# Antibody variants against gamma-butyrobetaine hydroxylase-like N-terminal domain-containing protein

The target is gamma-butyrobetaine hydroxylase-like N-terminal domain-containing protein.

Target sequence: MRIPTAIKLHKASKTLELEYGSDERHVLSAEFLRVHSPSAEVQGHGNPVLQTGKLNVGLEQIEPAGQYALKLTFSDGHDSGLFTWDYLERLALNRQALWEDYLEALKKAGKSRDPDESVVKLML

Starting antibody Fv, numbered sequentially along each chain: VH: QVQLQESGAGLVKPSETLSLTCGVAGGSVSGGYSSWIRQPPGKGLEWIGEILNASLTSYNPSLKSRVTISVDTSKSQFSLKLSSVTAADTAVYYCARTKVGEEPILGLAYWGQGTLVTVSS VL: DIQMTQSPSILSASVGDRVTITCRASQSIGSNLAWYQQKPGKAPTLVIYDASKLQSGVPSRFSGTESGTEFTLTISSLQPDDFATYYCQQAFDDPLTFGQGTKLEIK

Computed backbone of the complex, before any changes:
Amino acid sequence: MRIPTAIKLHKASKTLELEYGSDERHVLSAEFLRVHSPSAEVQGHGNPVLQTGKLNVGLEQIEPAGQYALKLTFSDGHDSGLFTWDYLERLALNRQALWEDYLEALKKAGKSRDPDESVVKLML
Amino acid sequence: QVQLQESGAGLVKPSETLSLTCGVAGGSVSGGYSSWIRQPPGKGLEWIGEILNASLTSYNPSLKSRVTISVDTSKSQFSLKLSSVTAADTAVYYCARTKVGEEPILGLAYWGQGTLVTVSS
Amino acid sequence: DIQMTQSPSILSASVGDRVTITCRASQSIGSNLAWYQQKPGKAPTLVIYDASKLQSGVPSRFSGTESGTEFTLTISSLQPDDFATYYCQQAFDDPLTFGQGTKLEIK
């Protein structure tokens, strides 16, 4: 388990930047973080709930939760997930694979990242 | 290896600002948690607050309106300012830090020796 | 605020004894608990972190366990250097509260 050596919130690009020492840098989108939130709402009490329509979600605030996690407040009001340092590292190291799995799950469910999009638009 | 040392005035007048600095030797101040803890004479320990990665602060809600913790990375120091002090703020003040690097520890592994600050007219 | 209640407040023991000190959190804190040792006139020193993990340089006679909201520091065979005041601290939510302390003194 590692703690980032720098944590940077980029509101305009809607990203969170994590540094692990001088040469390891990860950029996680607010949407990626939102759809992988460790909150009970997203994790469904052991049965994860596919998050849809989150394309435009931004990241409003970050703050420490004790010494074990980072609390993220999203532009859609979601603030109930506490991202432990271990979970943030796992998300950063597996970002591409987790993102691809998410996109495939949306496709299989006939759902979209677009909050206003119908299934027909997704197919186009 | 990592050594912390508090410095600052040991006597502060009521209504003024308590100001302490913690020098960090043998390690970086830019990562991990840098904390301030106080102990009134003959009493237990009270967490004042901390700063994560020299940027993200967290304060004891009972002190939040009066406390500022900051870092000067160029001097390898972090600081405490507590405004509008009263006799109730008389205590030994400790700076402390977590261990960082390859095997980080979330407990406060490094402590300064402590400095008594007395609030008296 | 999460209240951390230590018991006993004072523990008298002899060299060689097995002793236990208990800390109870007023709500769930997971394993976000540390134990500190403080000798008179000195700063606290870290003994246990993450409820059960031994800090580097701390003798193996020290151990920590947890059950629900109850946390225990155990010294398996008390040594002269172990007479001190012990504090638990939760690191789960602000303020990061300490227990009121347990003074371990020679019988």

All structures and outcomes here are computed predictions, and none is an experimental measurement.

## Heavy-chain L106S

The heavy-chain change L106S is predicted to be harmless, leaving binding about level with the starting design. In CDR-H3, the leucine rests against target M1 and I3, while the smaller, polar serine makes no consistent contact. This suggests that the hydrophobic contact near the target's N-terminus contributes little. The starting design remains the best design so far.

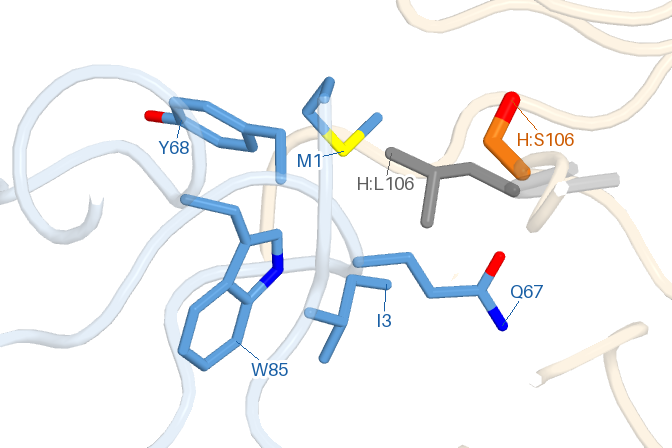
Heavy-chain L106S with target M1, I3, Q67, Y68 and W85, showing the old side chain in gray, the new one in orange and the target's residues in blue. Throughout, dashed lines are the polar contacts of just the one model drawn; the text goes by what most predictions agree on, which may be fewer bonds.

## Light-chain F92L

With light-chain F92L, computed binding goes down. The CDR-L3 phenylalanine lies against target Y68, and with leucine in its place the antibody cannot be positioned reliably on the target. Leucine is hydrophobic but has no ring, so an aromatic neighbor for target Y68 may matter in this version of the loop. The change is not kept.

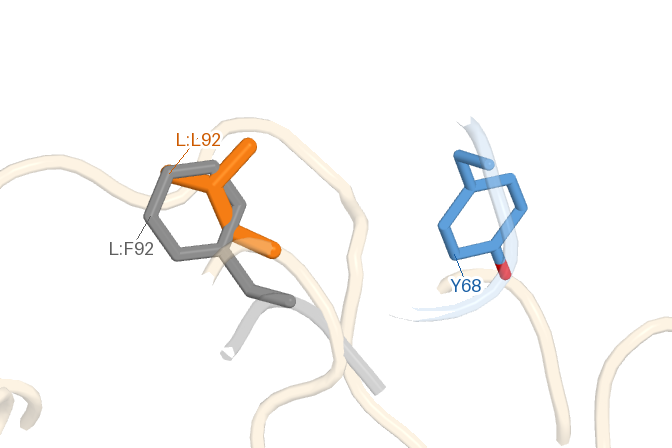
Light-chain F92L beside target Y68.

## Heavy-chain T98I and light-chain A91Y

The variant combining heavy-chain T98I and light-chain A91Y is predicted to bind about as well as the best design so far. Heavy-chain position 98, in CDR-H3, stays peripheral: threonine grazes target Q67, and isoleucine grazes target I3 and Q67. At light-chain position 91, in CDR-L3, both alanine and tyrosine sit against target Q67 and form a backbone-to-backbone hydrogen bond with it, which needs no particular side chain.

Elsewhere, heavy-chain P104 meets target I3 and light-chain D94 bonds to the backbone of target G66, while heavy-chain Y33 loses its hydrogen bond to target W85. These shifts may offset one another. Neither change is carried forward.

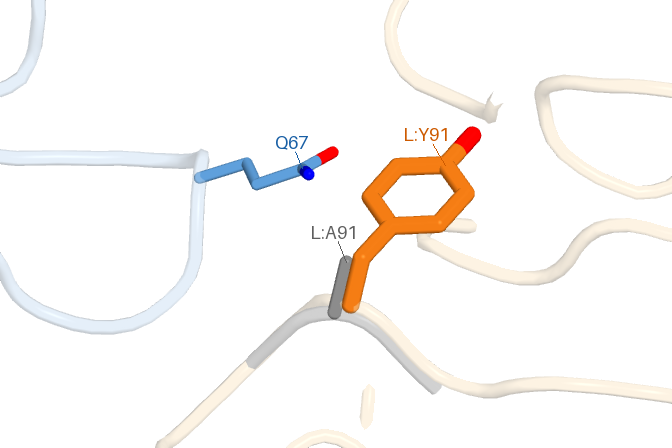
Light-chain A91Y beside target Q67.

## Heavy-chain L56D

Heavy-chain L56D is computed to be unfavorable. The CDR-H2 leucine covers target I62 and P64, and the aspartate variant has no dependable modelled placement. A likely reason is that a carboxylate is costly to remove from water, and these nonpolar side chains offer it no compensating partner. Leucine stays.

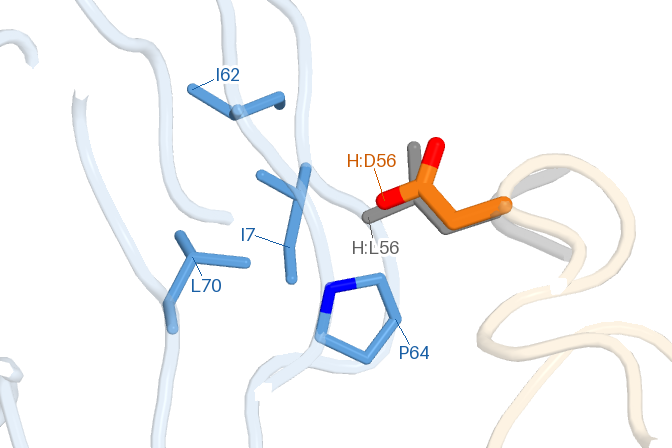
Heavy-chain L56D, overlaid on the earlier design's pose, with target I7, I62, P64 and L70.

## Heavy-chain S55N

Computed binding holds steady with heavy-chain S55N. Serine and asparagine both only skim target I7 from this CDR-H2 position, so the exchange of small polar residues appears to be too peripheral to matter. The starting design is still the best design so far.

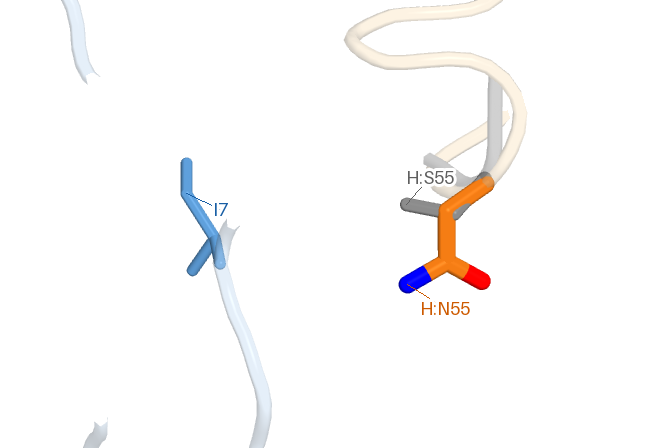
Heavy-chain S55N near target I7.

## Heavy-chain L56I

The heavy-chain L56I variant is predicted to bind worse. Leucine's contact with target I62 and P64 gives way to a complex too uncertain for new contacts to be read. Isoleucine matches leucine in size and nonpolar character but branches closer to the backbone. Together with the aspartate result, this suggests that the site depends on shape as well as hydrophobicity. The change is dropped.

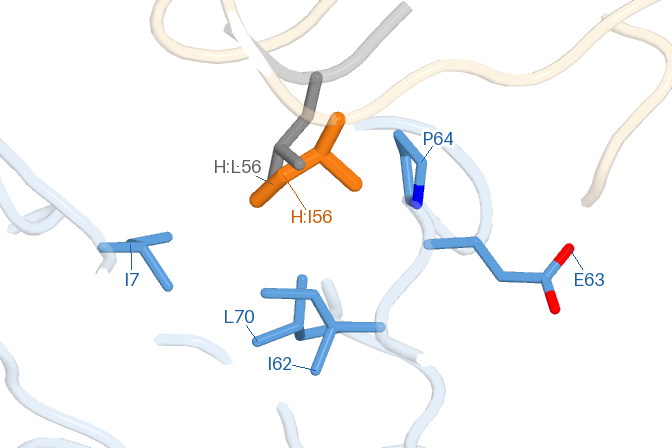
Heavy-chain L56I with target I7, I62, E63, P64 and L70.

## Heavy-chain G31I and light-chain D94N

When heavy-chain G31I and light-chain D94N are made together, computed binding goes up. In CDR-H1, glycine hardly reaches target T5, whereas isoleucine supplies a side chain that leans on it. In CDR-L3, aspartate only brushes target G66, whereas asparagine hydrogen-bonds to the backbone of target P64 and G66. An amide can donate hydrogen bonds to backbone carbonyls, which a charged aspartate cannot do.

Heavy-chain L56 also gains contact with target I7, and light-chain L96 with target G66, although heavy-chain E50 loses its hydrogen bond to target Q67. Either change or both could account for the improvement. Both are carried forward in the new best design so far.

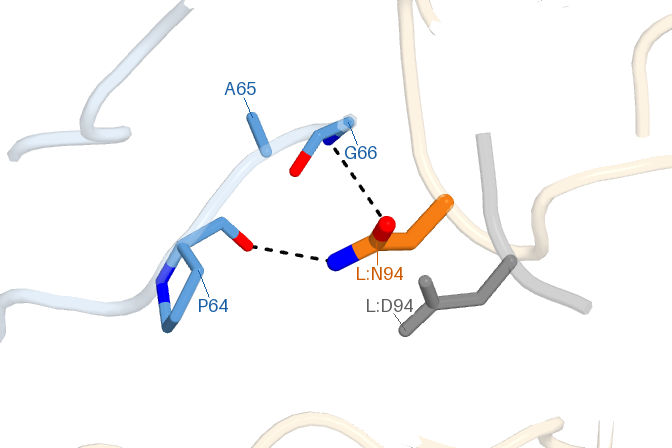
Light-chain D94N with target P64, A65 and G66.

## Light-chain N32A

Light-chain N32A is predicted to be helpful. This CDR-L1 residue touches target Y68 both before and after the change, and light-chain N94 gains contact with target A65. A small methyl group may suit the tyrosine ring better than a bulkier polar amide and let the light chain settle more closely. Alanine joins the best design so far.

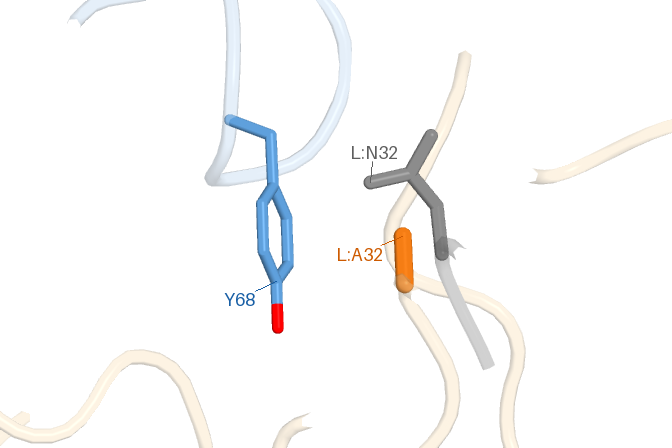
Light-chain N32A beside target Y68.

## Heavy-chain Y33F

With heavy-chain Y33F, the antibody is predicted to bind better. The CDR-H1 tyrosine lies against target Q67 and hydrogen-bonds to that residue's backbone and to target W85. Phenylalanine gives up those bonds and nestles among target P64, Q67 and W85.

A buried hydroxyl must repay the cost of leaving water, and its bonds constrain where the ring can sit. Removing it plausibly allows a better fit against this partly nonpolar surface. This variant becomes the best design so far.

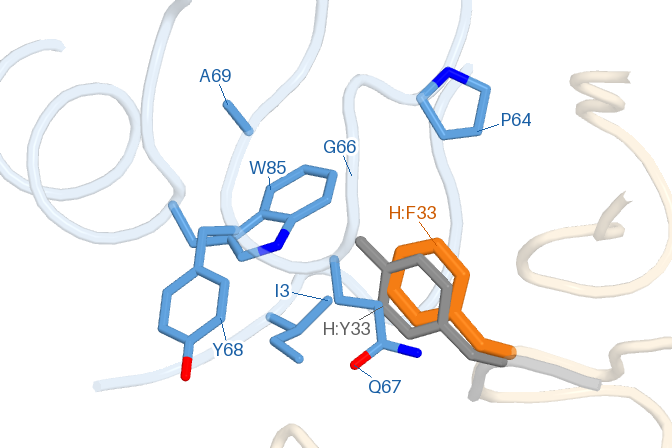
Heavy-chain Y33F with target I3, P64, G66, Q67, Y68, A69 and W85.

## Heavy-chain L108F and light-chain A91Y

Pairing heavy-chain L108F with light-chain A91Y is computed to be neutral. Heavy-chain position 108, in CDR-H3, has only a glancing contact with target Q67 with either side chain. Light-chain Y91 keeps alanine's backbone bond and contact with target Q67, but loses the contact that alanine now has with target Y68.

Heavy-chain E50 regains its hydrogen bond to target Q67. Meanwhile, packing is lost between heavy-chain F33 and target W85, light-chain D50 and target Y68, and light-chain F92 and target L82. The larger rings seem to rearrange the interface without a net benefit, and the best design so far is unchanged.

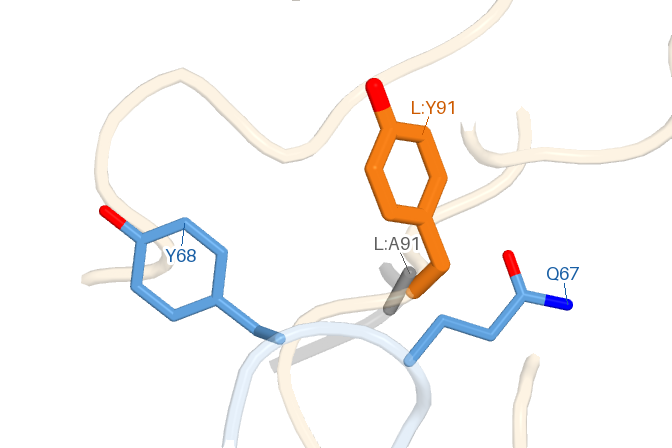
Light-chain A91Y with target Q67 and Y68.

## Light-chain A32N

Light-chain A32N, which restores the starting residue, is predicted to be very harmful. Asparagine still meets target Y68, as alanine does, but light-chain D50 no longer rests against that ring and light-chain A91 loses its packing with target Q67. The larger amide may disturb the fit of its neighbors, in agreement with the result of the opposite change. Alanine is retained.

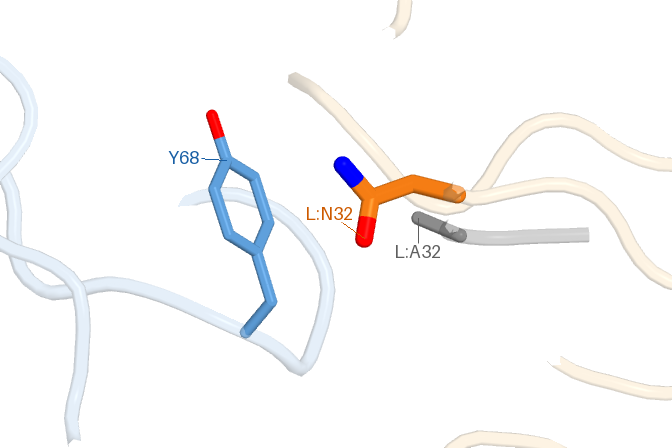
Light-chain A32N beside target Y68.

## Heavy-chain N53V and light-chain A91Y

The variant with heavy-chain N53V and light-chain A91Y is predicted to bind far worse. In CDR-H2, asparagine touches target T5 and hydrogen-bonds to the backbone of target P4. Valine spreads its contact over target T5, A6 and I7, but its side chain cannot form that bond. Heavy-chain L52 also reaches target I7. Light-chain Y91 preserves the interactions with target Q67, while light-chain positions 91 and 50 both lose packing with target Y68.

Other variants containing light-chain A91Y are about neutral, so the missing bond to target P4 is a reasonable suspect, although heavy-chain N53V is not tested alone. Neither change is kept.

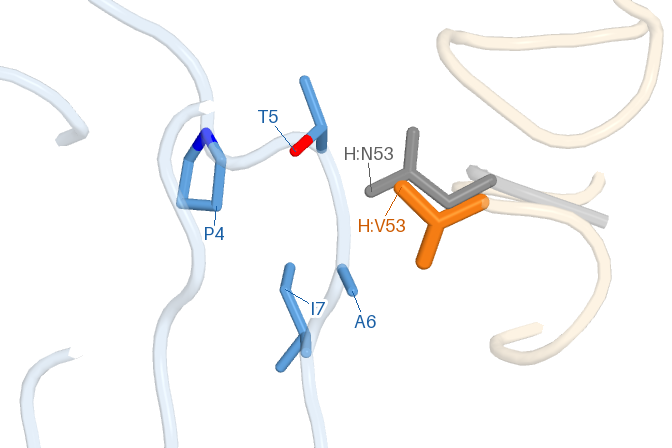
Heavy-chain N53V with target P4, T5, A6 and I7.

## Heavy-chain S58R and light-chain D50P, D93K and L96Y

With heavy-chain S58R and light-chain D50P, D93K and L96Y, computed binding goes down sharply. Beforehand, heavy-chain S58 in CDR-H2 lightly touches target E63 and P64, and light-chain D93 in CDR-L3 skims target A65, G66 and L82. The other positions are more engaged. Light-chain D50 in CDR-L2 lies against target Y68 and hydrogen-bonds to it, and light-chain L96 in CDR-L3 covers target G66 and Q67.

The variant has no trustworthy placement, so its contacts cannot explain the drop. Proline removes a hydrogen-bonding side chain, tyrosine may crowd the target loop, and arginine and lysine add bulk and positive charge, but these effects cannot be separated. The whole set is discarded.

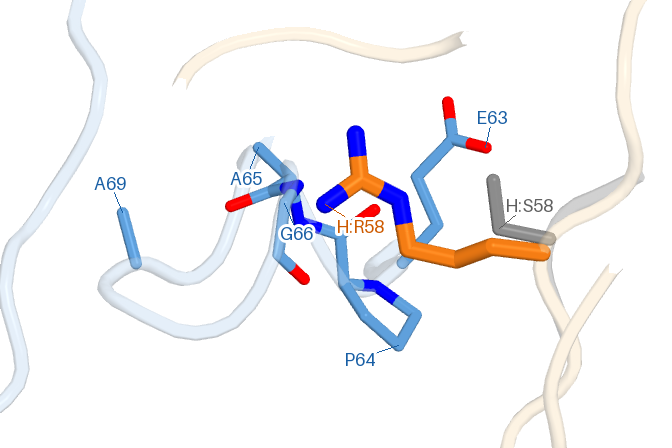
Heavy-chain S58R, overlaid on the earlier design's pose, with target E63, P64, A65, G66 and A69.

## Heavy-chain S58T and light-chain A91Y

Heavy-chain S58T with light-chain A91Y leaves computed binding about where it is. Threonine, a methyl group larger than serine, makes firmer contact with target P64. Tyrosine keeps alanine's backbone bond to target Q67 and its contacts with target Q67 and Y68.

The hydrogen bond from heavy-chain E50 to target Q67 returns, but heavy-chain F33 parts from target W85 and light-chain D50 loses its packing with target Y68. The gains and losses appear to balance, and the best design so far stays as it is.

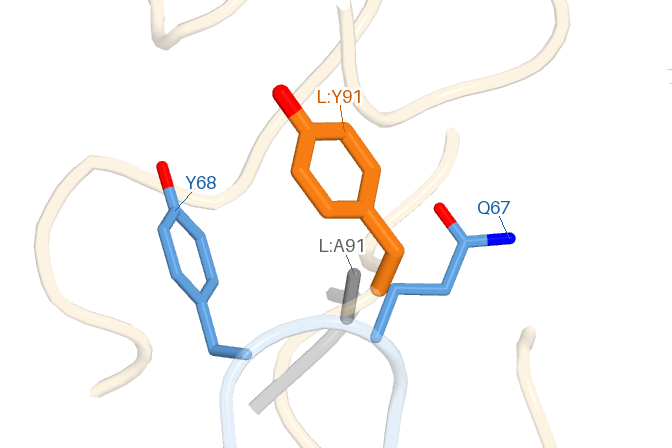
Light-chain A91Y alongside target Q67 and Y68.

## Heavy-chain S58T and L108F and light-chain A91Y and F92L

The combination of heavy-chain S58T and L108F with light-chain A91Y and F92L is computed to be favorable. Like the residues they replace, heavy-chain T58 and F108 make only faint contact, with target P64 and Q67 respectively. Light-chain Y91 maintains the backbone bond to target Q67 and lies against target Q67 and Y68. Light-chain position 92 trades phenylalanine's contact with target L82 for leucine's light touch along target A65 through Y68.

Heavy-chain E50 again bonds to target Q67. Heavy-chain F33 loses packing with target P64 and W85, as does light-chain D50 with target Y68.

These contacts do not readily explain the gain. Light-chain F92L is predicted to be harmful alone in the starting design, so its effect seems to depend on its surroundings. Perhaps a ring at light-chain position 91 makes one at position 92 unnecessary, but no single change can be credited. All four are carried forward.

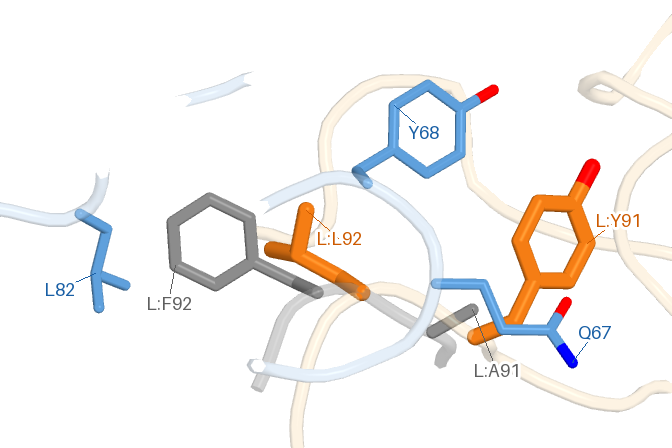
Light-chain A91Y and F92L with target Q67, Y68 and L82.

## Heavy-chain G31I, Y33F, S58T and L108F with light-chain N32A, A91Y, F92L and D94N

The best design overall carries these eight changes. It is predicted to bind far better than the starting design, and its interface is modelled with confidence.

Final sequence: VH: QVQLQESGAGLVKPSETLSLTCGVAGGSVSIGFSSWIRQPPGKGLEWIGEILNASLTTYNPSLKSRVTISVDTSKSQFSLKLSSVTAADTAVYYCARTKVGEEPILGFAYWGQGTLVTVSS VL: DIQMTQSPSILSASVGDRVTITCRASQSIGSALAWYQQKPGKAPTLVIYDASKLQSGVPSRFSGTESGTEFTLTISSLQPDDFATYYCQQYLDNPLTFGQGTKLEIK

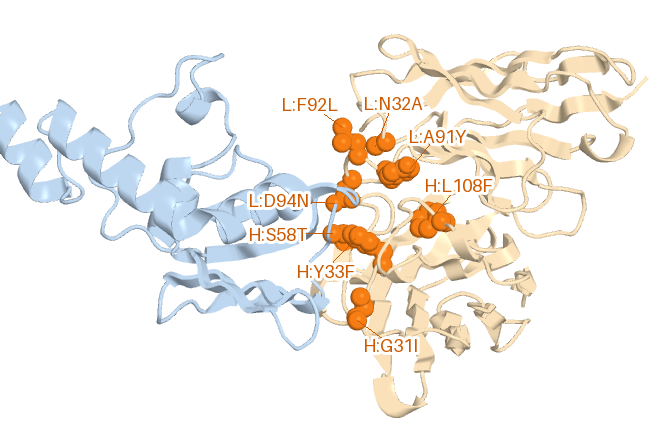
The whole final complex, with the target in pale blue, the antibody in pale orange and the side chains that differ from the start as orange spheres.

## What this target wants from a binder

The predictions favor a binder that closely surrounds target Q67 and Y68. In the final design, target Q67 forms hydrogen bonds with heavy-chain E50 and the backbones of heavy-chain G107 and light-chain Y91, and it is flanked by heavy-chain F33 and L106 and light-chain Y91 and L96. Target Y68 bonds to light-chain D50 and rests against light-chain A32 and Y91 and heavy-chain L106. The clearest preferences here, each supported by a change made alone, are for a small alanine at light-chain position 32 and a ring without a hydroxyl at heavy-chain position 33.

On the nonpolar surface formed by target I7, I62 and P64, the predictions favor leucine at heavy-chain position 56, with heavy-chain L52 nearby against target P64 and W85. They also favor designs with asparagines that bond to the target's backbone, at heavy-chain position 53 and light-chain position 94, and with heavy-chain I31 against target T5. Evidence for these last three, as for light-chain Y91 paired with L92, comes only from combined changes.

The predictions argue against aspartate or isoleucine at heavy-chain position 56, asparagine at light-chain position 32, and light-chain F92L alone in the starting design. Grouped changes also suggest caution about giving up the bond to target P4, or about combining proline, bulk and positive charge around target P64 through Y68. Serine at heavy-chain position 106 and asparagine at heavy-chain position 55 are tolerated in the starting design but bring no predicted gain.